The binder covers an exposed β-strand of a PilZ domain-containing protein from Deferribacterales, along with two neighboring loops, one rich in asparagine and one containing cysteine and proline. All structures and outcomes here are computed, and none has been measured.

Target sequence: MFNKIKGLISKGERKRSFRRASGGFRLCITVLKTDKKTGLTEPSTCFIARVHDYSAGGLCIFHNNNLLEGEEVEIGNKHSMKKLACLKCPNMPLTADSFASDIIRGRVAWRTHKLCGIQFTSIRKTDEKKINDMALDKVSGGK

Starting minibinder: MKKIIYEFTVQTDDGEIEIFVLAKSEKEATEILIERFKAVQEKYGLNQNLKIKKVKKIKEVEQ

The predicted pose of the binder on its target:
């Protein structure tokens, strides 16, 4: 029976394995609120964000000064929109056709004047591989 | 219990933006939006002029 040092290998490998690529496409960002008394999580606000860059582990978006560090979000595109808690706003057709096939959750990790970093907290492995492959394809010709 | 999606058009120093809010009423939606902008401005020391230019009821959502 083989045991590895759990967590350390998994975390380190994932961070070092993920490539970042420039974005330019748009995604829907839905802020989630959790009622502390009931524990229920529901959508509160949403908006369309242009992606500055991305990886299988997170996004860097151009923000509109309406996000706080620590907030939980859902990230959506046309392909995944029926599975999201998002508000199904009329601007959803402006999002990318495909980025993920299923629900991605994230948390606002940092921000600057113009940019906001979102770390993915829940992503399907198939979407993780798809996004990493997409990012690798964008940079492989330049490396 | 029904909630409503409201579309806000907000003028900022950097242009107009559209933000969607889920709430029971326009009053509640407006309070949510203002509270969010206030919280962001206070946390990060922002001094933007923000003006709600338009509010539109988009659709009702069953909870």
């Amino acid at each position: 029976m083989f045991n590895k040092i759990k967590g350390l290998i998994s975390k380190g490998e994932r961070k070092r394995s993920f490539r970042r690529a420039s974005g330019g496409f748009r995604l829907c960002i839905t802020v989630l609120k959790t009622d502390k008394k009931t524990g229920l999580t529901e959508p509160s606000t949403c908006f369309i964000a242009r992606v500055h860059d991305y990886s299988a582990g997170g996004l860097c978006i151009f923000h509109n000064n309406n996000l706080l560090e620590g907030e939980e979000v859902e990230i959506g595109n046309k392909h995944s929109m029926k599975k999201l808690a998002c508000l199904k706003c009329p601007n959803m057709p402006l999002t990318a056709d495909s980025f993920a096939s299923d629900i991605i959750r994230g948390r606002v990790a940092w921000r600057t004047h113009k940019l906001c970093g979102i770390q993915f907290t829940s992503i399907r492995k198939t979407d993780e591989k798809k996004i990493n492959d997409m990012a690798l394809d964008k940079v492989s010709g330049g490396k | 219990m029904k909630k409503i999606i409201y579309e806000f058009t907000v003028q900022t120093d950097d242009g107009e933006i559209e933000i969607f809010v889920l709430a029971k009423s326009e009053k509640e939606a407006t309070e949510i939006l203002i509270e969010r902008f206030k919280a962001v401005q206070e946390k990060y020391g922002l001094n933007q002029n923000l003006k709600i230019k338009k509010v539109k009821k988009i659709k009702e959502v069953e909870q």

The binder's second strand pairs with target S44 and C46, while its helix lies across target N65 to E69. Every mutation is in the binder, and each mutant is made from and compared with the running best, initially the starting design.

## Serine at 20

Binder F20 shares a backbone hydrogen bond with target C46 and packs against C46, C89, P90 and N91. What does F20S do?

Predicted binding is greatly reduced, and no reliable complex emerges. Serine keeps the backbone groups, so the likely cause is losing the ring that covers this largely nonpolar patch.

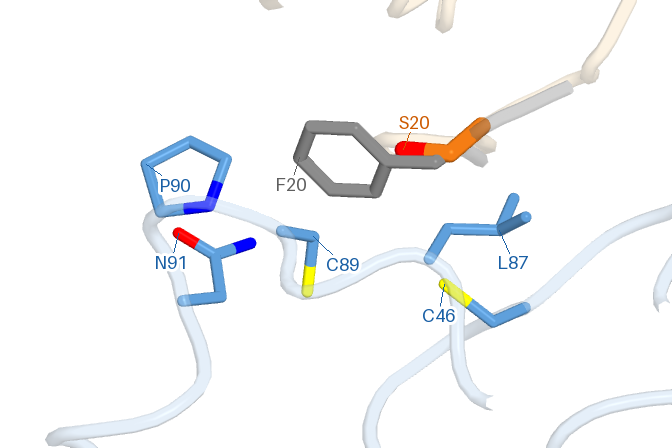
F20S overlaid on the earlier pose near target C46, C89 and P90, with the old side chain gray, the new one orange and target residues blue. In every panel, a dashed line is a polar contact in that particular model; the discussion ignores those that don't recur across predictions.

## Positions 18, 22 and 63

Binder E18 grazes target F47 and N91, L22 rests on target P43 and pairs with S44, and Q63 has no lasting contact. How does E18I/L22M/Q63A fare?

Predicted binding is essentially unchanged. I18 only brushes the target, A63 stays free, and M22 keeps leucine's contacts, probably because it is similarly hydrophobic.

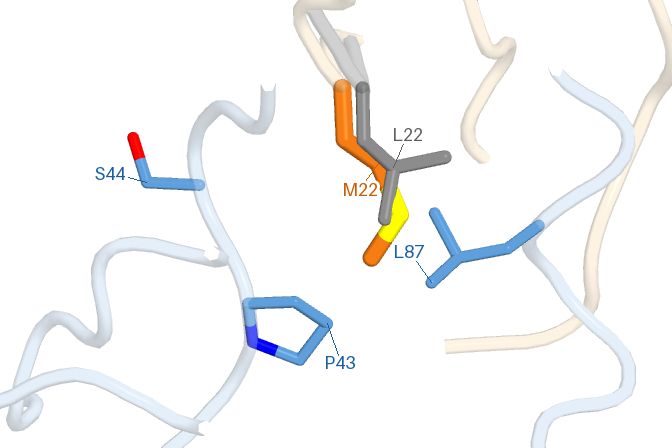
L22M beside target P43, S44 and L87.

## Positions 17, 19 and 44

Binder I17 touches target N64, and I19 touches N66. Binder Y44 packs against target L68, E69 and R111 and hydrogen-bonds to E69's backbone. What follows from I17H/I19M/Y44E?

The calculation strongly disfavors it and cannot place the binder reliably. Glutamate near target E69 may be repelled, but any of the three mutations could be responsible.

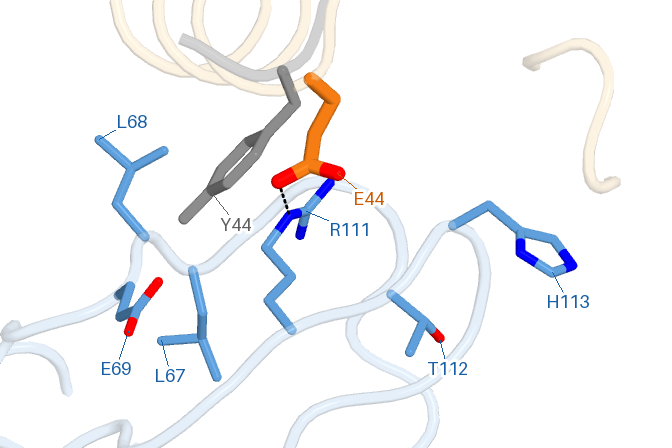
Y44E near target L68, E69 and R111.

## Positions 18, 20 and 44

E18Y/F20M/Y44D replaces a glancing contact and the rings lying on target P90 and L68. What is the effect?

It is predicted to impair binding. Y18 merely skims the surface, and M20 keeps target C46 and C89 but loses P90 and N91. D44 forms a salt bridge with target R111 but gives up L68 and E69. The new charge pair apparently cannot offset the combined losses.

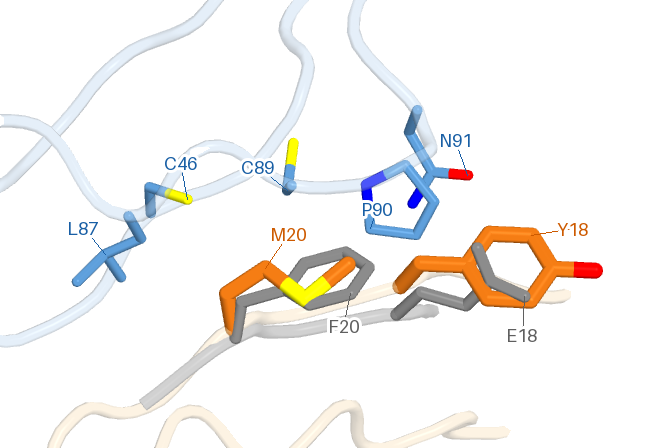
F20M and E18Y near target C46, C89, P90 and N91.

## Positions 20, 32 and 36

Binder F20 covers target C89 and P90, and I32 grazes target S44 and T45. Binder R36 packs on target V31, hydrogen-bonds to N66's backbone and forms a salt bridge with E71. How does F20I/I32Y/R36T compare?

It is expected to reduce affinity sharply, and its placement is uncertain. Threonine lacks arginine's reach and charge, and isoleucine lacks a flat face, so several losses may add up.

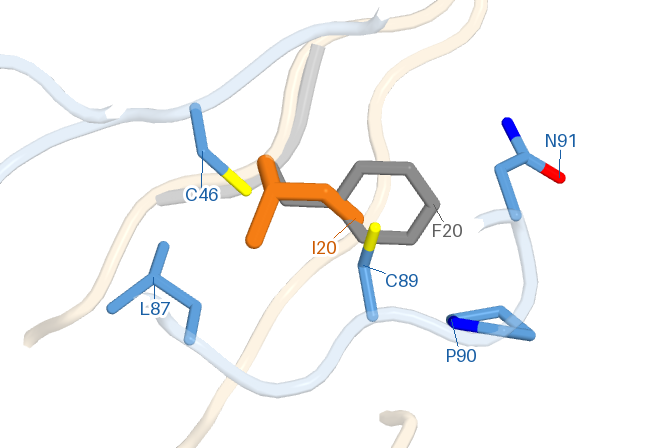
F20I overlaid on the earlier pose near target C46, C89 and P90.

## Glutamate at 37

Binder F37, on the helix, leans against target N66. What happens with F37E?

Predicted binding falls steeply. E37 makes no lasting contact, and binder L46 and Q48 lose target N65, although binder D14 gains a salt bridge with target K114. The ring probably helps seat this part of the binder against the asparagine loop.

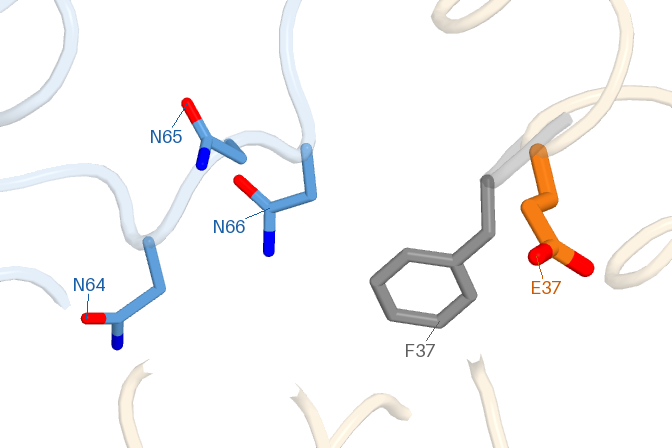
F37E near target N64, N65 and N66.

## Positions 19, 20 and 36

Binder I19 meets target N66, F20 meets C89 and P90, and R36 pairs with E71. What does I19F/F20L/R36Y bring?

The mutant is heavily disfavored by the calculation, with no dependable binding mode. Positions 19 and 20 stay hydrophobic, so their shape may matter, though losing arginine's charge could also explain the result.

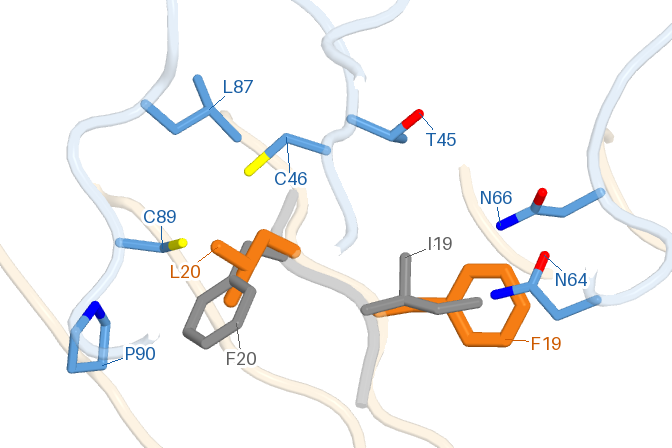
F20L and I19F overlaid on the earlier pose near target C46, N66 and P90.

## Positions 3, 36 and 44

Binder K3 and R36 form salt bridges with target E42 and E71, respectively, and binder Y44 lies on target L68. How does K3E/R36N/Y44N perform?

It is predicted to impair binding severely, and no convincing complex forms. Removing both salt bridges and a ring, while putting an acid near target E42, offers several plausible causes.

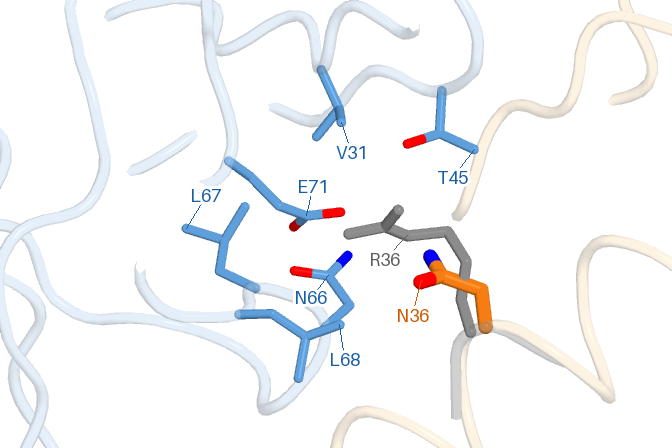
R36N overlaid on the earlier pose near target V31, N66 and E71.

## Tyrosine at 8

Binder F8, on the first strand, has no persistent contact with the target. What does F8Y do?

Predicted binding is improved, and this mutant becomes the running best. Y8 makes no persistent contact either, so the interface does not explain the gain.

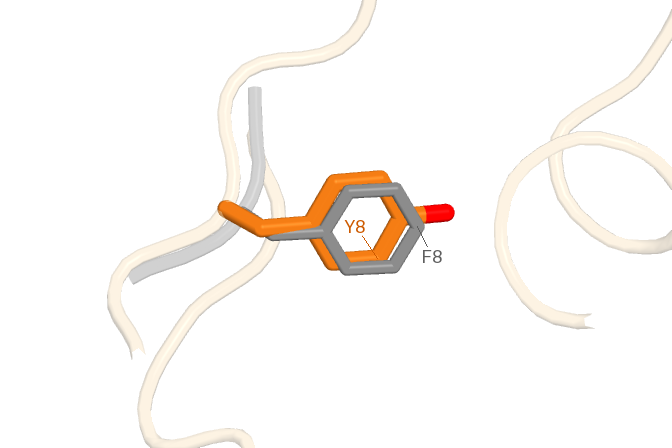
F8Y, with no target residue close enough to draw.

## Positions 18, 22 and 36

Binder E18 brushes target F47, L22 rests on P43, and R36 bonds to N66 and E71 while sitting near positively charged K33. What comes of E18F/L22V/R36Y?

Predicted binding is much reduced, and the binder's position is unresolved. Any relief from repulsion by target K33 may be outweighed by losing the salt bridge, though the strand mutations could contribute.

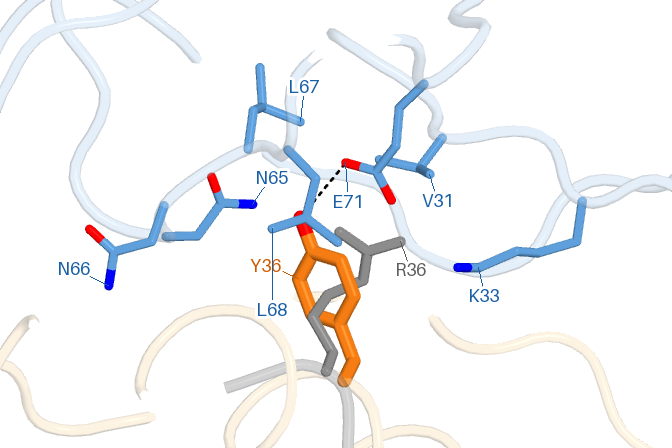
R36Y near target V31, K33, N66 and E71.

## Positions 17, 37 and 44

Binder I17, F37 and Y44 pack against target N64, N66 and L68, respectively. How does I17V/F37L/Y44W fare?

A large drop in affinity is expected, and the model finds no trustworthy arrangement. Each mutation conserves broad chemistry but alters size, suggesting that at least one site needs a close fit.

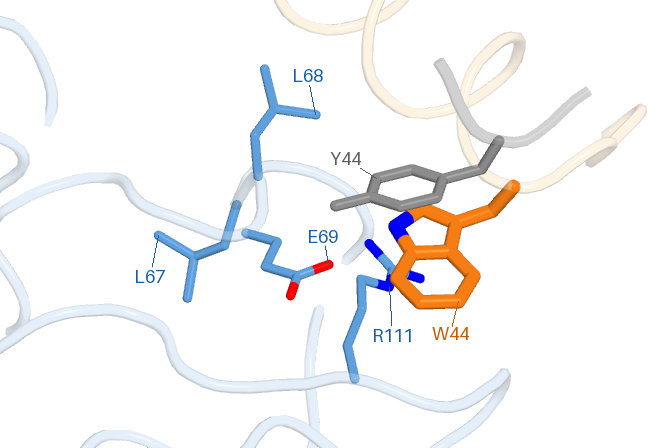
Y44W near target L68, E69 and R111.

## Asparagine at 25

Binder S25 sits in a loop without lasting target contact. What is the effect of S25N?

Predicted binding stays about the same, so the running best stands. N25 is also off the interface, which likely explains the tolerance, although binder I19 loses its contact with target N66.

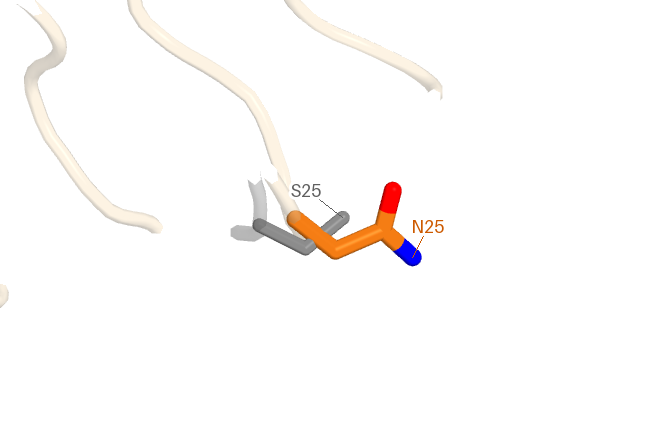
S25N, with no target residue close enough to draw.

## Methionine at 44

Binder Y44 combines packing around target L68 and R111 with a hydrogen bond to E69's backbone. What does Y44M do?

The calculation strongly disfavors it. M44 still touches target L68 and R111 but cannot make the hydrogen bond, and contacts shift along the binder's strands. Tyrosine's hydroxyl and rigid ring probably anchor the helix in a way that hydrophobic contact alone cannot.

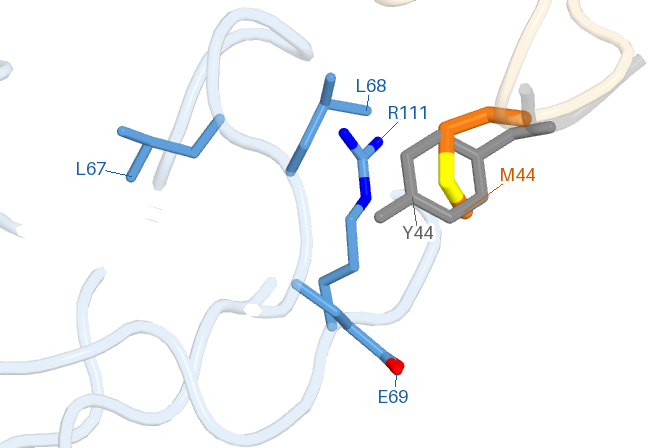
Y44M near target L68, E69 and R111.

## Serine at 19

Binder I19, on the pairing strand, packs against target N66. What follows from I19S?

Predicted binding is drastically reduced, with no reliable docking. That contact disappeared harmlessly in the S25N mutant, so isoleucine's bulk may matter more for supporting the binder's own fold.

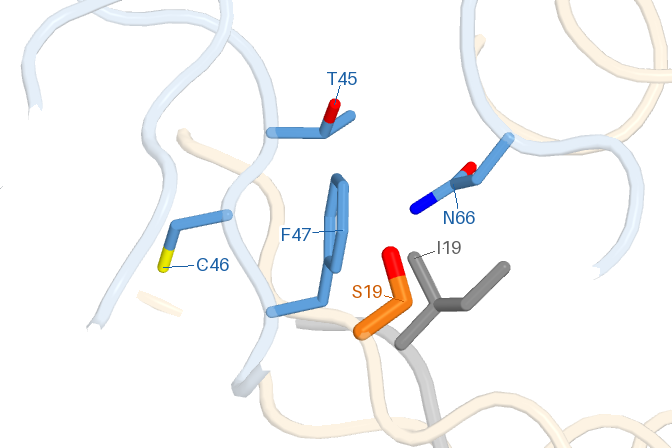
I19S near target T45, C46, F47 and N66.

## Proline at 61

Binder V61, on the third strand, touches target A85. How does V61P compare?

It is expected to reduce affinity, even though P61 keeps target A85 and adds K88. Proline lacks a backbone NH and may distort the strand.

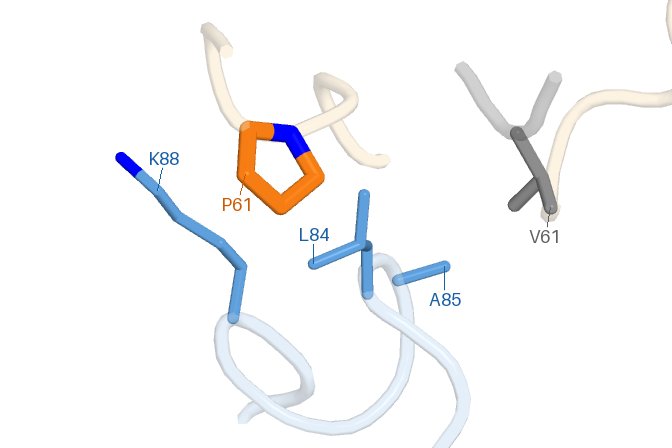
V61P near target L84, A85 and K88, with the old binder overlaid on the new pose.

## Positions 11, 17 and 40

Binder Q11 has no lasting contact, I17 packs on target N64, and V40 sits against N65, N66 and L68. What does Q11E/I17Q/V40I bring?

It is expected to enhance affinity and becomes the running best. Q17 hydrogen-bonds to target N66 and the backbone of N64, I40 keeps valine's partners, and E11 stays free. Binder D14 gains a hydrogen bond to target N65, while binder L46 loses contact there. Polar partners plausibly suit this loop, but no single mutation can be credited.

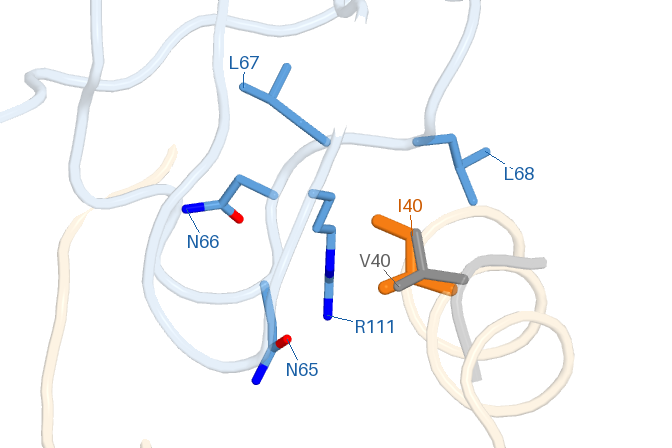
V40I beside target N65, N66 and L68.

## Positions 5, 42 and 49

Binder I5 grazes target C86, while binder E42 and N49 have no persistent contacts. What happens with I5V/E42K/N49I?

Predicted binding is greatly reduced. V5 packs on target L87, K42 and I49 stay free, and binder F20 loses target P90. That loss may contribute, but the contacts do not clearly account for so large a drop.

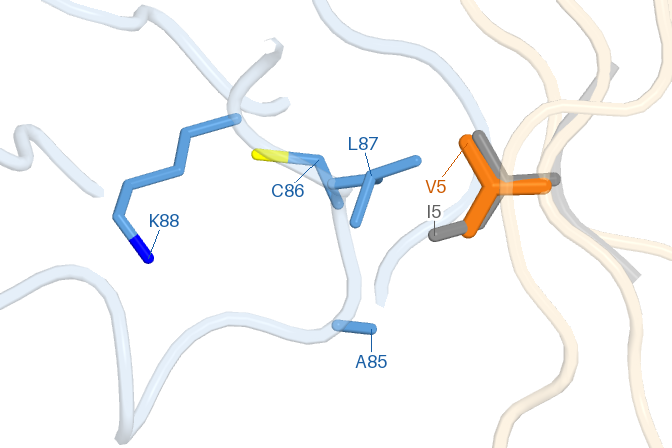
I5V near target A85, C86, L87 and K88.

## What the target wants

The best design overall carries F8Y/Q11E/I17Q/V40I, and its predicted binding is greatly improved over the start.

Final minibinder: MKKIIYEYTVETDDGEQEIFVLAKSEKEATEILIERFKAIQEKYGLNQNLKIKKVKKIKEVEQ

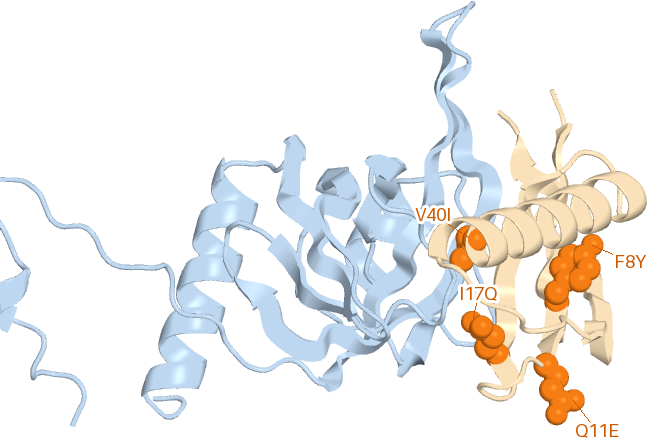
The final complex, with the target pale blue, the binder pale orange and the mutated side chains as orange spheres.

The predictions favor a binder strand paired with target S44 and C46, carrying phenylalanine at 20 over target C89 and P90, isoleucine at 19, and leucine or methionine at 22. On the helix, they favor phenylalanine at 37 and tyrosine at 44, whose ring covers target L68 and whose hydroxyl likely supplies the bond to E69. Tyrosine at binder position 8 is favored for reasons the contacts leave open.

Less certain, because they were never tested singly, are binder Q17 bonding to the asparagine loop, I40 packing against it, and K3 and R36 pairing with target E42 and E71. The calculations argue against serine at binder positions 19 or 20, glutamate at 37, replacing the tyrosine at 44, and proline at 61.